User: A tryptophan sits on a strand of my target, a 3'(2'),5'-bisphosphate nucleotidase of the CysQ family from Methylocystaceae. How does a 63-residue minibinder meet it?

Target sequence: MTVDAVDARLLNELARLCVEAGRTILDVYEAESIAVRAKDDRSPVTEADERAEAILISGLAALFPHVPVIAEEASSRDGAPSSAPKTFLLVDPLDGTREFIARNGEFTVNVGLVSGGVPVAGCVHAPALGATWIGATGLG

Starting binder: SSPYNELLSLLLPRIKSKEEKEKAEEIVYQYFKEIRENGKPSEESEKLLAEMAKRYGVKQLKQ

Expert: That is target Trp133, surrounded by binder Leu7, Leu10, Tyr31, Phe32, Val58 and Gln60. The binder's first helix lies across the target's sheet, and its strand pairs with target Thr132 and Ile134 through backbone hydrogen bonds. All structures and binding outcomes here are computed predictions, with no experimental measurement behind them.

User: Each round alters the incumbent, the best binder so far. What happens with Leu7Val, Lys54Ile and Lys59Leu?

Expert: Predicted affinity is much lower. Binder Val7 still reaches target Trp133, position 54 still grazes target Gly140, and position 59 keeps its backbone bond to target Ile134. However, binder Leu10 loses target Ile134, and binder Gln60 loses its hydrogen bond to the tryptophan. The shorter valine may loosen this cluster, but no replacement is isolated.

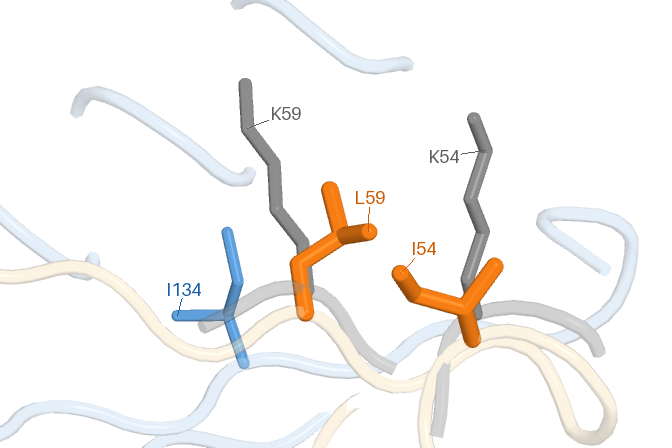
Lys59Leu and Lys54Ile are shown with target Ile134, with old side chains gray, new ones orange and target residues blue. Here and below, any dashes link polar atoms that lie close in one sampled model; only those that persist from model to model count as bonds in the text.

User: What about Glu6Ala, Gln60Met and Lys62Arg?

Expert: Together they are predicted to be beneficial, and this becomes the incumbent. In the binder's first helix, Glu6 lies near target Asp95; alanine removes that like-charge pairing and keeps contact with target Val124. Binder Met60 gives up the hydrogen bond to target Trp133 but offers its ring a flexible, nonpolar neighbor. Binder Arg62 only brushes target Gly130, to which binder Gln63 gains a backbone bond. Relieved repulsion is plausible, though the credit is shared.

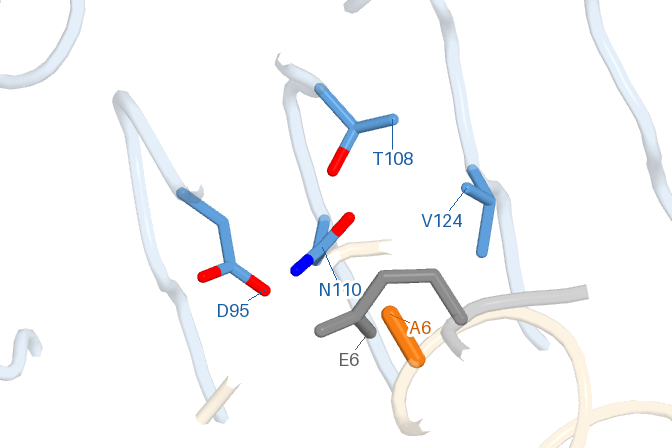
Glu6Ala is shown with target Asp95, Thr108, Asn110 and Val124.

User: And Lys21Leu with Lys59Thr?

Expert: The pair is predicted to be strongly deleterious. Binder position 21, in the second helix, has no stable target contact either way, and binder Thr59 preserves the backbone bond to target Ile134. Binder Gln63 loses a hydrogen bond to target Thr132, which hardly explains so large a drop.

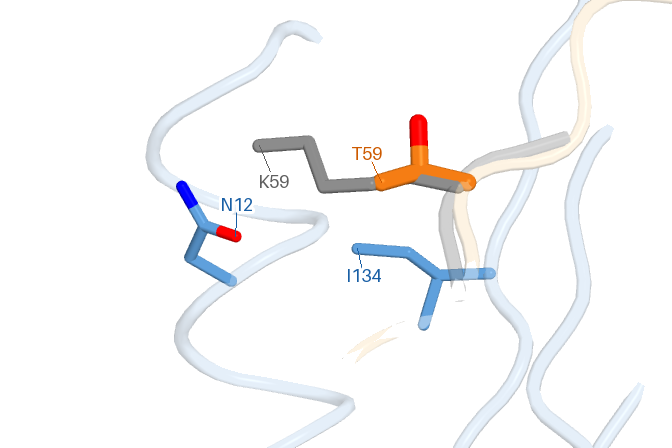
Lys59Thr is shown with target Asn12 and Ile134.

User: How do Arg14Tyr and Lys59Ile fare?

Expert: Predicted affinity is lower. Binder Arg14, at the end of the first helix, donates hydrogen bonds to the backbone of target Ala136 and Leu139. Tyrosine instead rests against target Ala136 and Thr137, while binder Ile59 keeps the strand pairing. The lost bonds may matter, but so may the isoleucine.

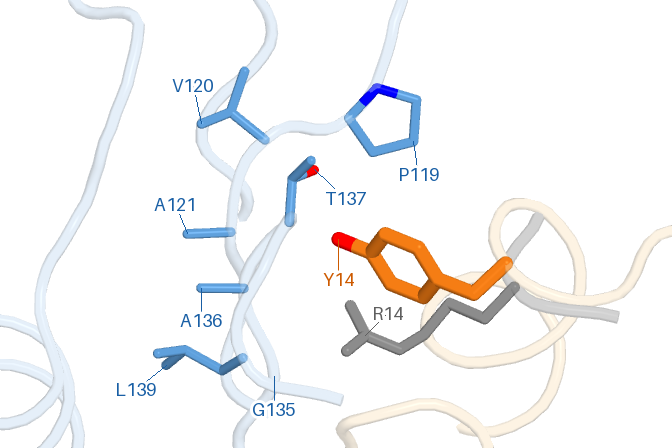
Arg14Tyr is shown with target residues including Ala136, Thr137 and Leu139.

User: What do Arg36Met and Leu61Tyr do?

Expert: They leave predicted affinity far lower. In the binder's second helix, Met36 trades a salt bridge with target Glu106 for contact with target Leu129. On the binder's strand, Tyr61 reaches target Leu11, and its backbone bond moves from target Thr132 to Ile134. Binder Gln63 also loses its bond to target Thr132, so the bulky ring may be disturbing the strand pairing.

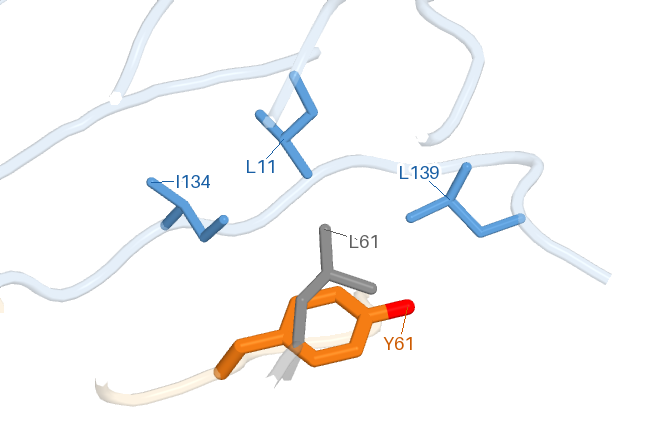
Leu61Tyr is shown with target Leu11, Ile134 and Leu139, the old binder overlaid on the new pose.

User: Suppose the replacements are Leu10Ile, Arg14Tyr and Leu49Ile.

Expert: That set is predicted to be deleterious. Binder position 10 leaves target Trp133 and Ile134 for Cys123 and Val124, and binder position 49, in the third helix, now only skims the tryptophan. Binder Tyr14 hydrogen-bonds to the backbone of target Ala136 and Thr137. Isoleucine branches closer to the backbone than leucine does, which may cost it the reach needed here.

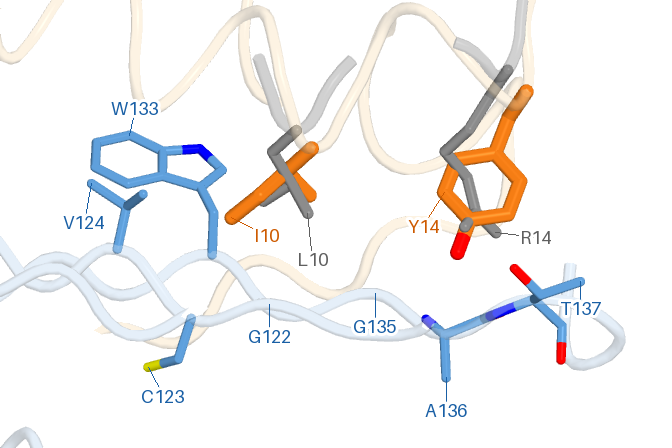
Leu10Ile and Arg14Tyr are shown with target residues including Val124, Trp133, Ala136 and Thr137.

User: What about Ser2His and Pro3Tyr, at the binder's N-terminus?

Expert: Predicted affinity is about the same, so the incumbent stays. Binder Ser2 scarcely meets target Asp95, whereas histidine hydrogen-bonds to target Asp95, Thr108 and Glu106. Binder Tyr3 keeps proline's contacts, adds target Ala126 and Leu129, and bonds to the backbone of target Gly105. Meanwhile, binder Ala6 and Phe32 lose contacts. Exposed polar groups already bond with water, so new hydrogen bonds may bring little net gain.

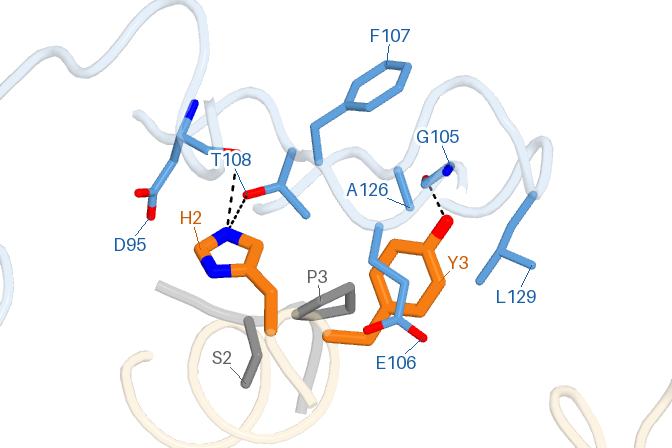
Pro3Tyr and Ser2His are shown with target residues including Asp95, Glu106 and Thr108, the old binder overlaid on the new pose.

User: And Leu7Gln, Pro41Lys and Val58Ile?

Expert: These are predicted to be highly deleterious, and no reliable placement of the binder emerges. In the incumbent, Leu7 and Val58 both touch target Trp133, while binder Pro41 lies in a loop without steady target contact. A polar glutamine in the nonpolar cluster is a reasonable suspect, although the other replacements could contribute.

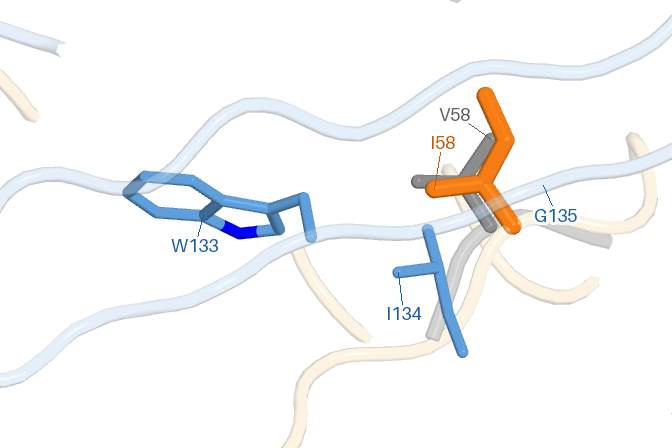
Val58Ile is shown with target Trp133, Ile134 and Gly135.

User: How does Leu7Ala with Leu10Ile turn out?

Expert: Predicted affinity is much lower, and the binder's position is again uncertain. Both binder leucines normally lean against target Trp133. Shrinking one and reshaping the other probably strips away much of the first helix's hydrophobic grip.

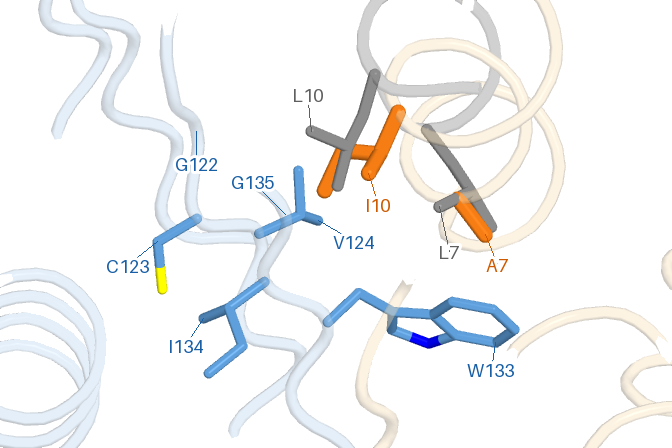
Leu10Ile and Leu7Ala are shown with target residues including Gly122, Trp133 and Ile134.

User: What follows from Arg36Glu and Leu48Ala?

Expert: The combination is predicted to be neutral. Binder position 36 goes from a salt bridge with target Glu106 to a like charge beside it, and binder position 48 has no lasting target contact. Binder Phe32 shifts from target Glu106 to Trp133. The bridge therefore seems dispensable, which points more suspicion at Leu61Tyr in the earlier pair.

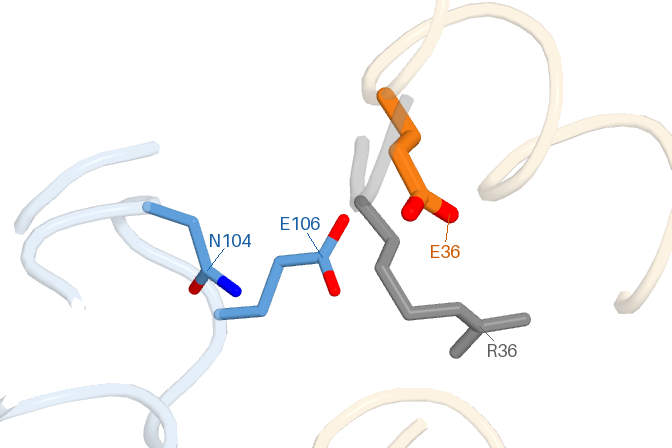
Arg36Glu is shown with target Asn104 and Glu106.

User: And Leu10Met with Lys59Arg?

Expert: Predicted affinity is essentially unchanged, and neither is carried forward. Binder Met10 keeps target Gly122, Trp133 and Ile134 and adds Cys123 and Val124, so a flexible nonpolar chain appears to fit. Binder Arg59 gains a hydrogen bond to target Asn12, but binder Gln63 loses target Val19 and Thr132. Gains and losses may cancel.

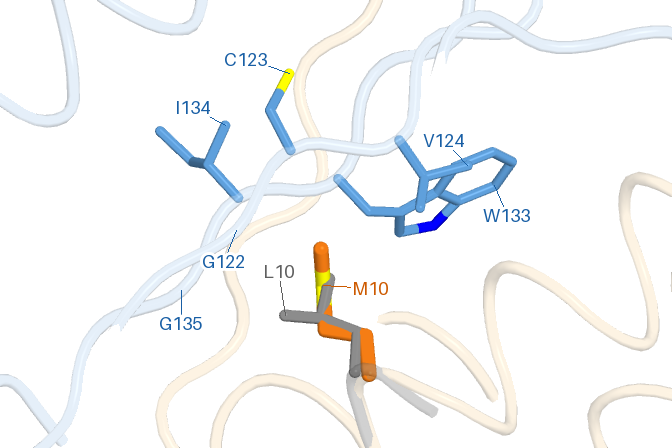
Leu10Met is shown with target Gly122, Cys123, Val124, Trp133, Ile134 and Gly135.

User: What about Val28Ala with Lys59Thr?

Expert: Predicted affinity is higher, making this the new incumbent. Binder position 28, in the second helix, has no steady target contact before or after, and binder Thr59 keeps the backbone bond to target Ile134. Elsewhere, binder Pro3 and Phe32 gain target Leu129, while binder Leu49 leaves target Trp133, perhaps because the helices settle differently. Threonine suits strands, yet the same replacement fares badly alongside Lys21Leu, so its partner seems to matter.

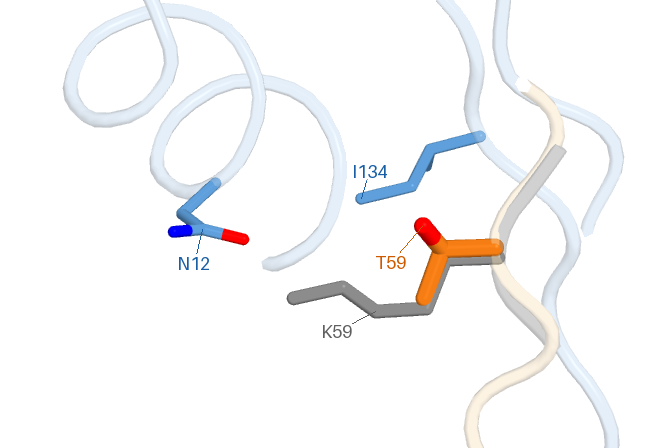
Lys59Thr is shown beside target Asn12 and Ile134.

User: How about Leu10Phe and Arg62Gln?

Expert: The predicted effect is severely deleterious. Binder Phe10 retains leucine's contacts and adds target Gly135, but binder Ala6, Arg14 and Tyr31 lose contact with target Val124, Ala136 and Trp133, respectively. The rigid ring may wedge its neighbors away. Binder position 62 also loses target Ala131, so the blame cannot be assigned cleanly.

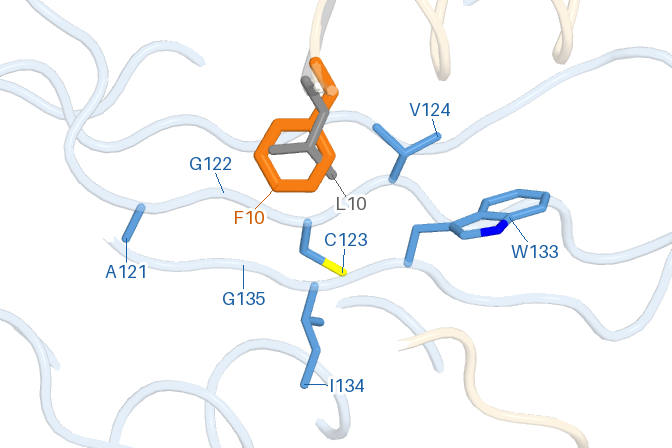
Leu10Phe is shown with target residues including Val124, Trp133 and Gly135.

User: What happens with Leu7Ile and Arg14Pro?

Expert: Predicted affinity is far lower, and the binder shifts on the target. Binder Ile7 keeps target Trp133 and adds Val124. Binder position 14 abandons target Gly135 and Ala136, only glancing off Gly117 and Val118. Proline cannot donate a helical backbone hydrogen bond and may distort the helix end, though the isoleucine could share responsibility.

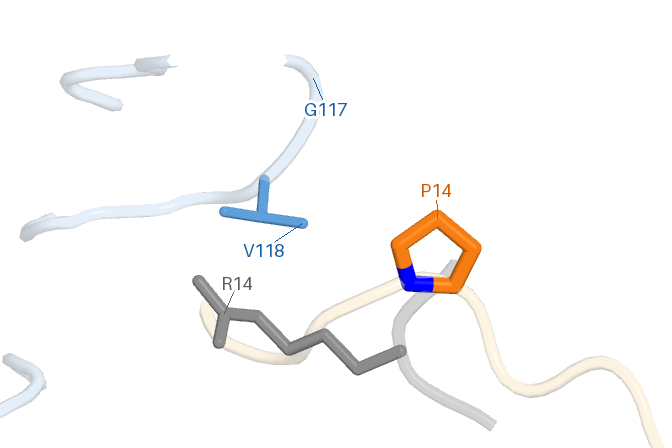
Arg14Pro is shown with target Gly117 and Val118, the old binder overlaid on the new pose.

User: And Ser2Val with Arg14Phe?

Expert: This pair is predicted to be beneficial and becomes the incumbent. Binder Val2 swaps a backbone bond with target Asp95 for contact with target Asp95, Gly96 and Glu99. Binder Phe14 gives up a bond to target Gly135 and lies across Gly135, Ala136 and Thr137, whose small side chains leave room for a ring. Extra buried surface may explain the gain. The similar tyrosine appears in two poorer designs with other partners, so an aromatic ring alone is no guarantee.

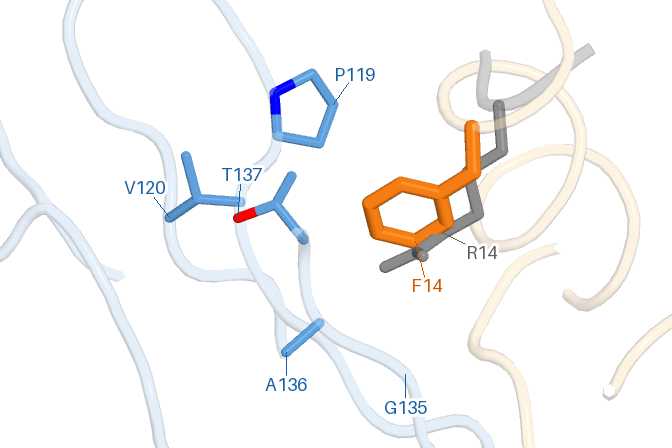
Arg14Phe is shown with target residues including Gly135, Ala136 and Thr137.

User: What do Lys54Ala and Val58Asn give?

Expert: They give much lower predicted affinity, with no dependable binding arrangement. In the incumbent, Lys54 merely grazes target Gly140, while Val58 sits against target Trp133. Asparagine is polar and less suited to strands than valine, making it the likelier cause.

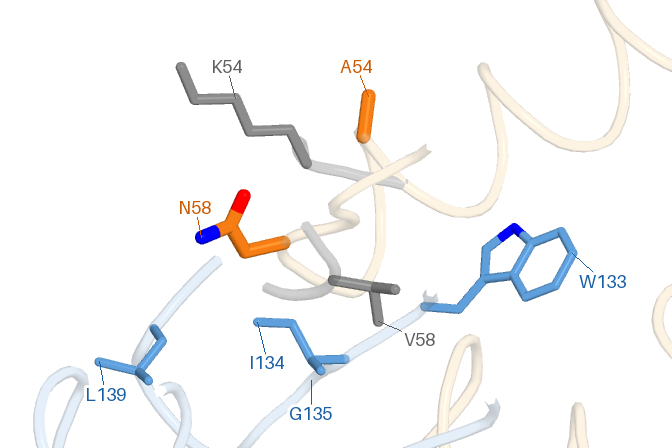
Val58Asn and Lys54Ala are shown with target Trp133, Ile134, Gly135 and Leu139.

User: Which design is best overall, and what does this target want?

Expert: The best carries Ser2Val, Glu6Ala, Arg14Phe, Val28Ala, Lys59Thr, Gln60Met and Lys62Arg. Its predicted affinity is far higher than the starting binder's, and its interface is modelled with confidence.

Final binder: SVPYNALLSLLLPFIKSKEEKEKAEEIAYQYFKEIRENGKPSEESEKLLAEMAKRYGVTMLRQ

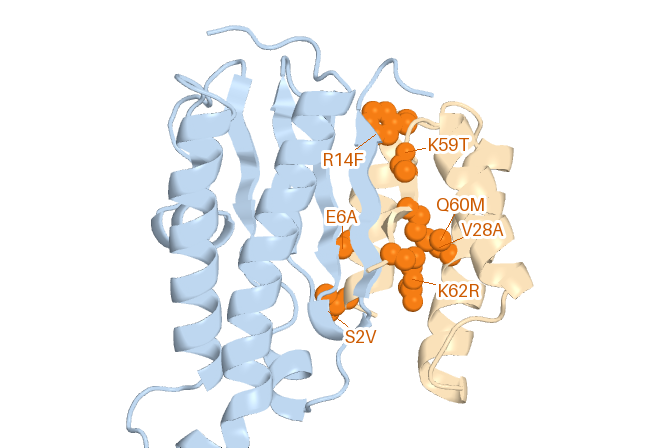
The whole final complex is shown with the target pale blue, the binder pale orange and the side chains that differ from the start as orange spheres.

The predictions favor a hydrophobic enclosure around target Trp133, built from binder Leu7, Leu10, Tyr31, Phe32, Val58 and Met60. They favor leucine at binder position 7, leucine or methionine at 10, and valine at 58. Beside this cluster, binder Thr59, Leu61 and Gln63 pair through their backbones with target Ile134, Thr132 and Gly130.

At the edges, the favored binder has a small, uncharged residue at 6, valine at 2 against the target's Asp95 loop, and phenylalanine at 14 over target Gly135 to Thr137. The salt bridge from binder position 36 appears optional.

The predictions argue against shorter or polar replacements for binder Leu7 and Val58, isoleucine at 7 or 10, phenylalanine at 10, proline at 14 and tyrosine at 61. Because every round combines replacements, each of these preferences is an inference.